# A nanobody interface on a topoisomerase IB N-terminal domain

The surface covered by the nanobody comprised short helices and adjoining loops, with nonpolar side chains bordered by arginines. It belonged to the DNA topoisomerase IB N-terminal domain-containing protein of Enhygromyxa salina.

Target sequence: MSPKRSRESSHALLLRNDPQLAAACAGLRYVNAEEPGLGRRRHRRGFGYYDESGVHIETAQIKQRINALAIPPAWTNVWICADARGHVQATGYDDRGRKQYTNHSDWVAVRDRAKFPKLD

Starting nanobody: QVQLQESGGGLVQAGGSLRLSCAGSGRTLSGYVVAWFRQAPGKEREFVSSILFSDGYTVYRDSVKGRFTIARDNAANAVYLQMNSLKPEDTAVYYCAAIDRKTLVPYWGQGTQVTVSS

A model of the two together, with the target as the first chain:
């Protein structure tokens, strides 16, 4: 494959047509939020987090990552990506029943660049 | 700017193995995601695997996971794709790309043919 005359044209077509490539450019994996993930359950004094098998998560590093996502307390049916590099890090349903997403911060940046690629 | 040279393609029987190499020159790969793509005749180019050169984080398309392994060699400024348990559907021209993380500009190699016969 030879380089194109215009770097903008080649770059835009590639990223626009391949979300897995766009995620890889950000150091991310393009995930399906239907894949197994971590769960959140409400307790009397906050939340507990559970792995794909329903086992309570005690690992401090995992809990720290989840806490940093700042998942709204009002969300229900929370799904948390087990992969810290997933392009979507959490989903849930708000108090009106609408599905909501917490994107990885690097995913938003790469999507913006893919829409308006910078010319060198 | 970075330049890439692929090698290691060839003809192999189904179930066999090949190792592709992607050697970078002109620049260190440390600022790049290095990715392998493949394109079979009459088909669209598809993502195969990538590695974030700085910390070694890897991604694989589902159909190659468990069979292919991507790895980096910092000293050689190179990335390798070990392909095991090859199938006829893996037949394609394999391209290496170094994608600048800041600009998202891809720098492509020339491609190397992989042919898997039954």

All structures were predicted, and every effect reflects a computed assessment of the interface rather than a measurement. Numbering ran sequentially along each chain, without an antibody scheme. Each trial modified the incumbent, the best design so far, and only favorable trials were carried forward.

## The CDR3 flank and the CDR1–CDR2 face

Trial 1 made the replacement Pro106Asp in CDR3, where proline rested on target Leu14. The effect was computed to be roughly neutral. In a shifted pose, the aspartate only grazed target His11 and paired with the binder's own Arg101.

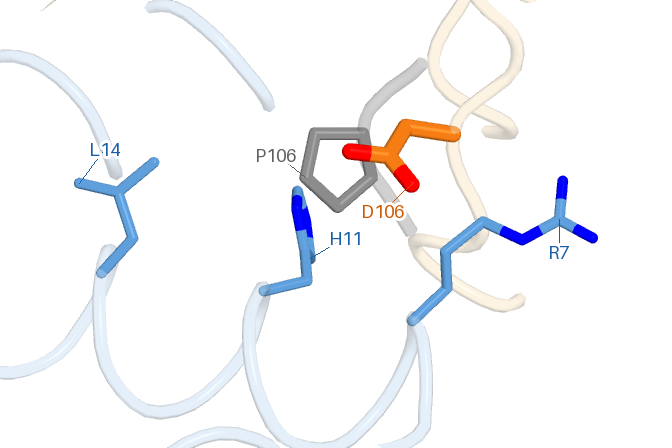
Pro106Asp, with the old side chain in gray, the new one in orange, and target Arg7, His11 and Leu14 in blue. Dashes in these pictures mark polar contacts in a single prediction; the description keeps to bonds found in a majority of the models.

Trial 2 combined Val59Met in CDR2, against target Arg29, with Val105Trp in CDR3, at the edge of target His11. The pair was computed to be strongly unfavorable. No reliable pose emerged, perhaps because of the added bulk.

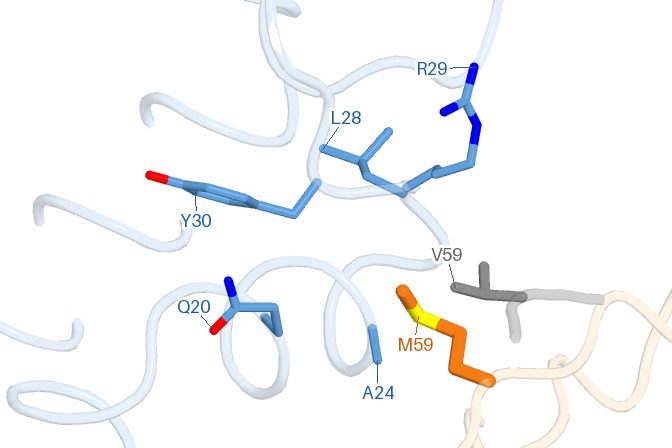
Val59Met with target Gln20, Leu28 and Arg29.

In trial 3, Val33Trp enlarged a CDR1 residue lying on target Ala24 and Cys25, while Ser50Asn altered a CDR2 residue that brushed the same alanine. The result was computed to be highly unfavorable. The binder could not be placed confidently; tryptophan may have been too large to sit against this helix.

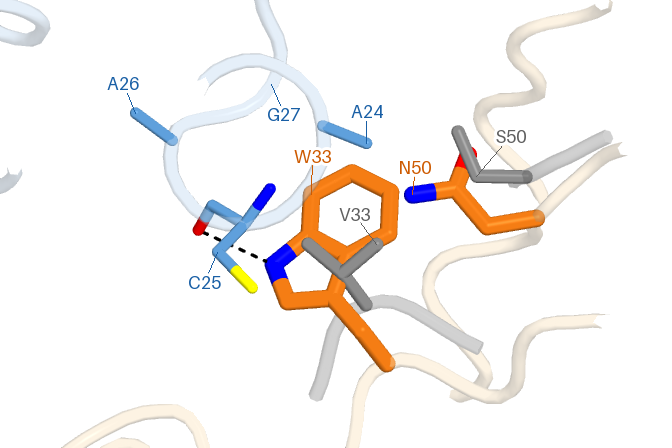
Val33Trp and Ser50Asn with target Ala24 and Cys25.

Trial 4 introduced Tyr57Met in CDR2, where tyrosine lay against target Gly27, Leu28 and Arg85 and hydrogen-bonded to target Asp83. Computed to be favorable, this variant became the incumbent. Methionine gave up the hydrogen bond, kept the packing and added target Ala24, while binder Arg101 gained backbone-mediated hydrogen bonds with target Cys25 and Arg113. A flexible nonpolar chain probably fitted this helix–loop junction better than a rigid ring.

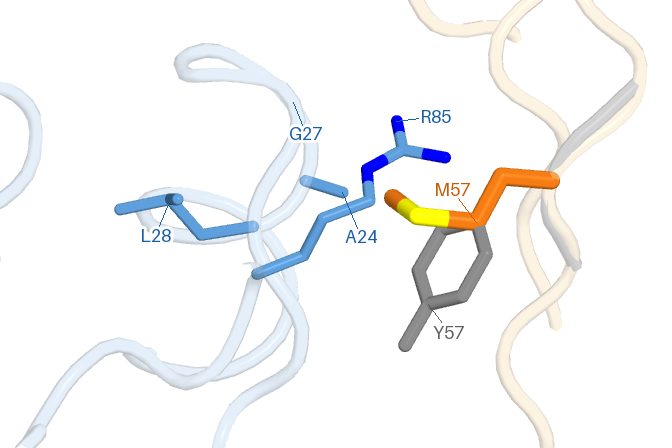
Tyr57Met with target Ala24, Gly27, Leu28 and Arg85, the old binder superimposed on the new pose.

## CDR3 and CDR1 against the helices

Trial 5 combined Lys102Arg, Val105Asp and Pro106Asp. The lysine had a backbone hydrogen bond to target Arg113, the valine touched target His11, and the proline touched target His11 and Leu14. Together the replacements were computed to be unfavorable. All three new residues made only glancing contact, suggesting that nothing compensated for the lost bond and packing.

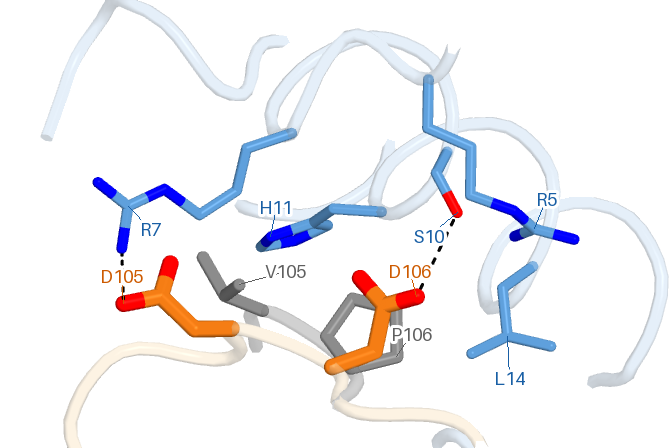
Pro106Asp and Val105Asp with target Arg5, His11 and Leu14.

Trial 6 made Ala35Val in CDR1, at the margin of target Leu21; Asp55Asn in CDR2, at a salt bridge with target Arg85; and Leu104Ile in CDR3, among target Leu15, Cys25, Val110, Arg113 and Ala114. This set was computed to be markedly unfavorable. Without a dependable pose, the lost charge and the newly β-branched side chains were all plausible causes.

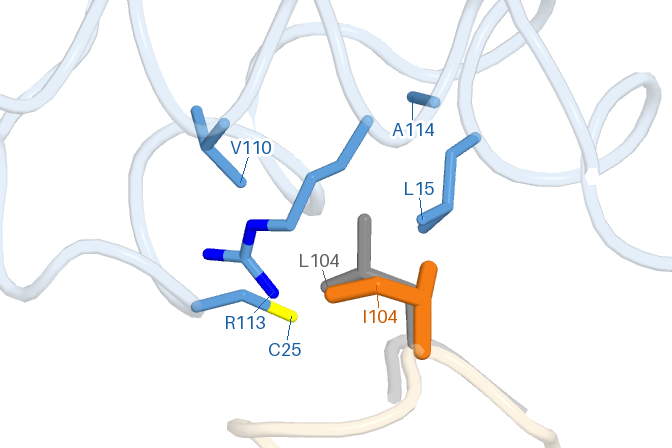
Leu104Ile overlaid on the earlier pose, with target Leu15, Val110, Arg113 and Ala114.

Trial 7 joined Val33Leu, on target Ala24 and Cys25, with Val59Thr, on target Gln20, and Arg101Tyr, whose arginine hydrogen-bonded to target Cys25 and Arg113. The outcome was computed to be strongly unfavorable, and the pose was uncertain. Removing the arginine's bond to the target backbone may have contributed.

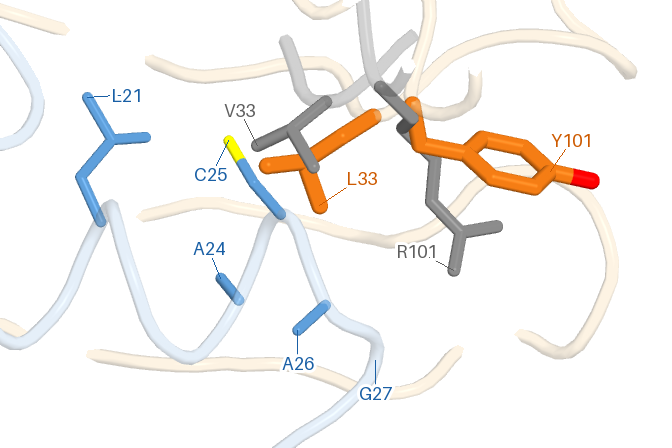
Val33Leu and Arg101Tyr with target Leu21, Ala24 and Cys25.

Trial 8 repeated Lys102Arg and Val105Asp, at contacts with target Arg113 and His11 respectively, leaving binder Pro106 intact. The pair was computed to be unfavorable. The backbone bond at position 102 disappeared, the new aspartate found no steady partner, and binder Asp55 lost its salt bridge. The penalty in trial 5 therefore did not seem to require Pro106Asp.

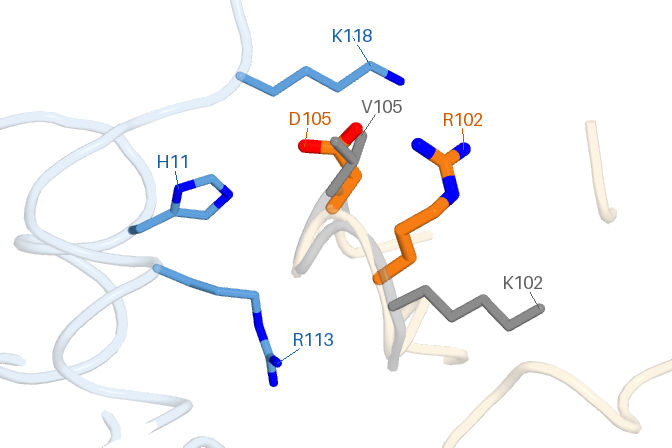
Val105Asp and Lys102Arg with target His11, Arg113 and Lys118.

Trial 9 paired Val33Leu, on target Ala24 and Cys25, with Pro106Asp, on target His11 and Leu14. This combination was computed to be favorable and became the incumbent. The pose shifted: leucine additionally reached target Leu21, and aspartate formed a salt bridge with target Arg5. Binder Phe47 also met target Leu21, and binder Ile99 gained target Leu14 and Leu15. Broader nonpolar packing plausibly outweighed the loss of binder Asp55's salt bridge, though neither replacement could be credited alone.

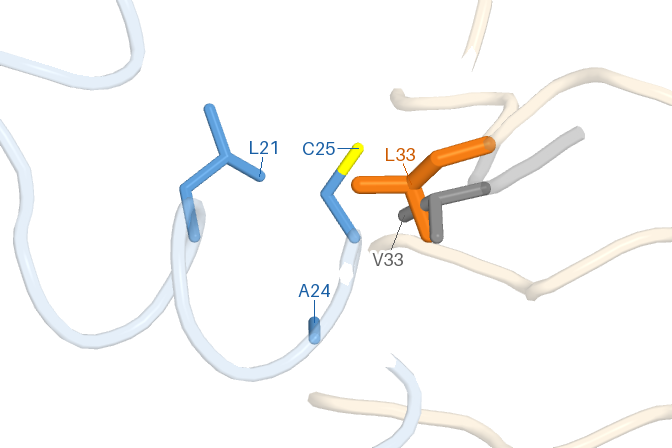
Val33Leu with target Leu21, Ala24 and Cys25.

## The CDR3 tip and surrounding loops

Trial 10 comprised Leu52Ile in CDR2, in faint contact with target Ala24, Cys25 and Gly27; Met57Gly, on target Gly27 and Leu28; and Leu104Asp, among target Ala12, Leu15, Arg113 and Ala114. It was computed to be highly unfavorable. No trustworthy pose remained, possibly because glycine removed packing while aspartate brought charge into a largely nonpolar site.

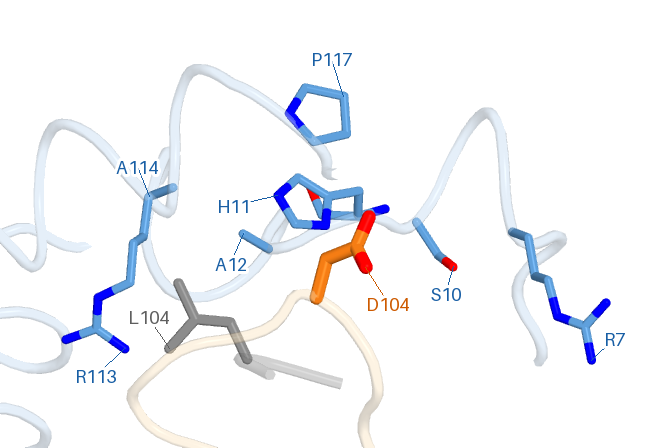
Leu104Asp overlaid on the earlier pose, with target Ala12, Arg113 and Ala114.

Trial 11 made Ser30Arg in CDR1, with Lys102Glu and Val105Asp. Only the lysine had a steady contact, its backbone bond to target Arg113. The set was computed to be favorable, and all three entered the incumbent. Glutamate kept that bond and the others stayed unengaged, so contacts did not explain the gain. A more acidic CDR3 may have complemented the target's nearby basic residues.

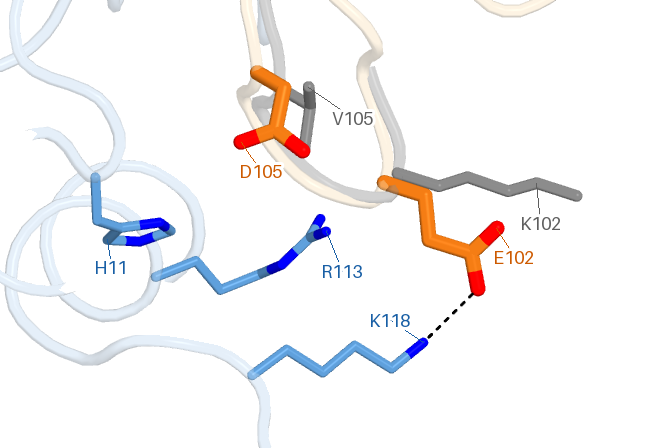
Lys102Glu and Val105Asp with target His11, Arg113 and Lys118.

In trial 12, Arg101Met replaced the hydrogen-bonding partner of target Cys25 and Arg113, Leu104Asp the leucine by target Leu15 and Ala114, and Asp106Glu the aspartate on target Leu14. Their joint effect was computed to be strongly unfavorable. The pose was unresolved, as in trial 10, casting suspicion on the shared Leu104Asp.

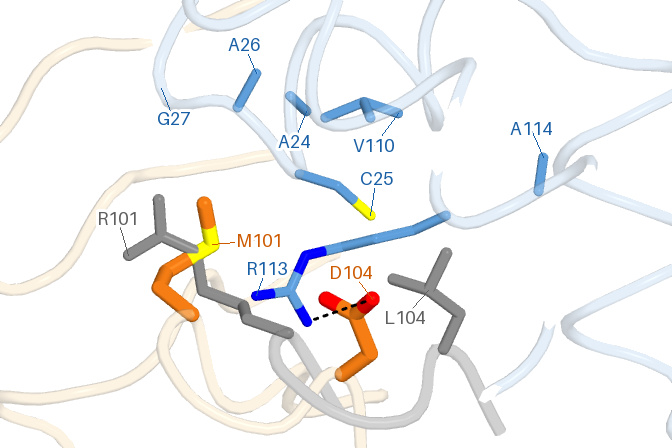
Leu104Asp and Arg101Met with target Cys25, Arg113 and Ala114.

Trial 13 combined Met57Tyr, on target Gly27 and Leu28, with Asp105Leu, at an unengaged position, and Asp106Gln, on target Leu14. The variant was computed to be markedly unfavorable. The new residues reached target Arg85, Arg7 and His11 respectively, and binder Asp55 regained its salt bridge, but binder Ile99 lost target Leu14 and Leu15. That lost packing, or the reduced negative charge, may have dominated.

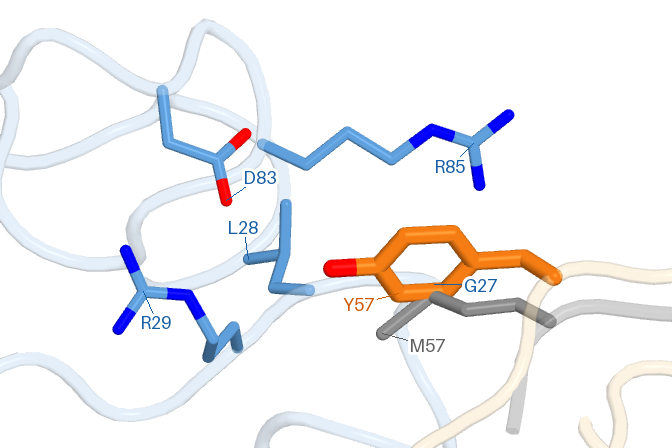
Met57Tyr with target Gly27, Leu28 and Arg85.

Trial 14 tested Leu104Asn alone, where leucine nestled among target Ala12, Leu15, Arg113 and Ala114. This replacement was computed to be strongly unfavorable and left no credible pose. Because asparagine is polar and roughly similar in shape, the site appeared to need hydrophobic character.

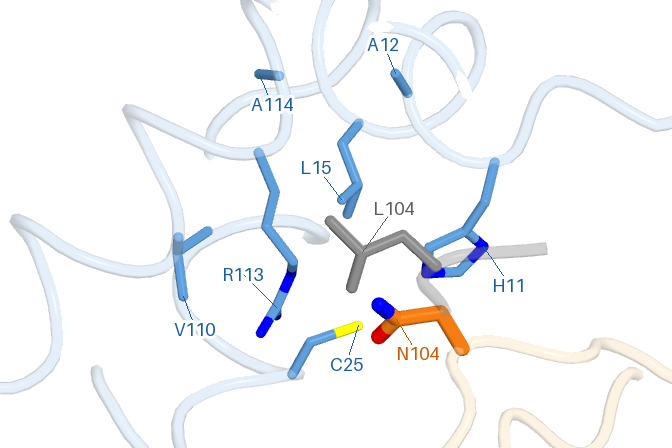
Leu104Asn with target Ala12, Leu15, Arg113 and Ala114.

Trial 15 placed Leu104Met in that site, alongside Ile99Tyr, on target Leu14, Leu15 and Leu21, and Glu102Lys, at the backbone bond to target Arg113. The three were computed to be highly unfavorable. Lysine kept the bond and methionine contacted target His11, Leu15 and Arg113, but tyrosine merely skimmed target Leu14 and Cys25. Losing the isoleucine's packing was a likely contributor.

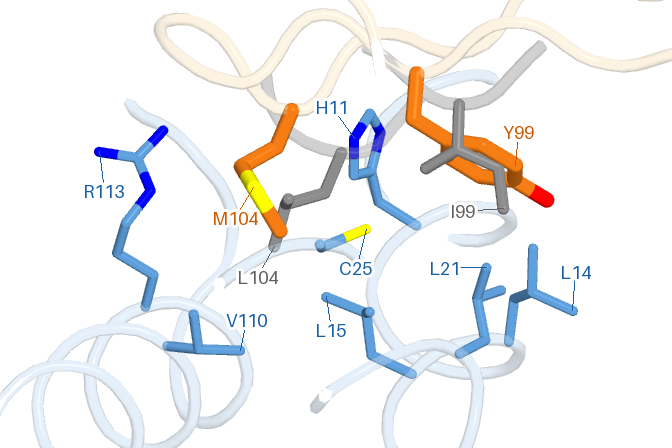
Leu104Met and Ile99Tyr with target Leu14, Leu15, Leu21 and Arg113.

Trial 16 made Ala35Glu, at the fringe of target Leu21; Glu102Gln, at the bond to target Arg113; and Asp105Asn, which lacked a steady partner. The change was computed to be strongly unfavorable, with no reliable pose. Either charge beside the target leucine or a less acidic CDR3 could have been responsible.

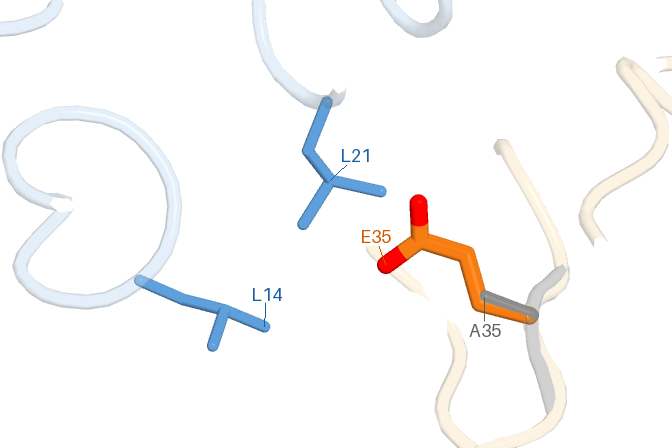
Ala35Glu overlaid on the earlier pose, with target Leu14 and Leu21.

## The interface as a whole

The best design came from trial 11 and carried Ser30Arg, Val33Leu, Tyr57Met, Lys102Glu, Val105Asp and Pro106Asp. It was computed to be far more favorable than the start, with moderate confidence in its interface.

Final nanobody: QVQLQESGGGLVQAGGSLRLSCAGSGRTLRGYLVAWFRQAPGKEREFVSSILFSDGMTVYRDSVKGRFTIARDNAANAVYLQMNSLKPEDTAVYYCAAIDRETLDDYWGQGTQVTVSS

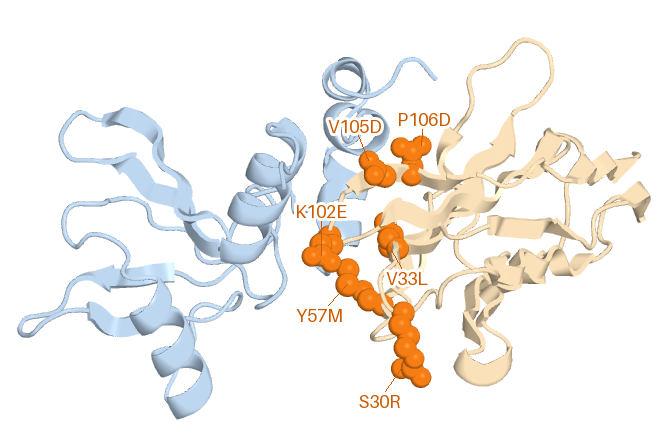
The final complex, with the target in pale blue, the binder in pale orange and side chains differing from the start as orange spheres.

The predictions favored an aliphatic core: binder Leu104 against target Ala12, Leu15, Arg113 and Ala114; binder Ile99 across target Leu14, Leu15 and Leu21; and binder Leu33 on target Leu21, Ala24 and Cys25. Framework Phe37, Phe47 and Trp108 added aromatic packing. Around this core, the preferred binder had flexible methionine at 57, Arg101 bonded to the target backbone, and acidic residues at 102, 105 and 106, although these acids were favorable only within combinations.

The predictions most clearly disfavored a polar side chain at binder position 104. Less certainly, since other replacements accompanied them, they also argued against isoleucine or methionine there, aromatic rings at 33, 99 or 101, larger residues at 35, and arginine at 102.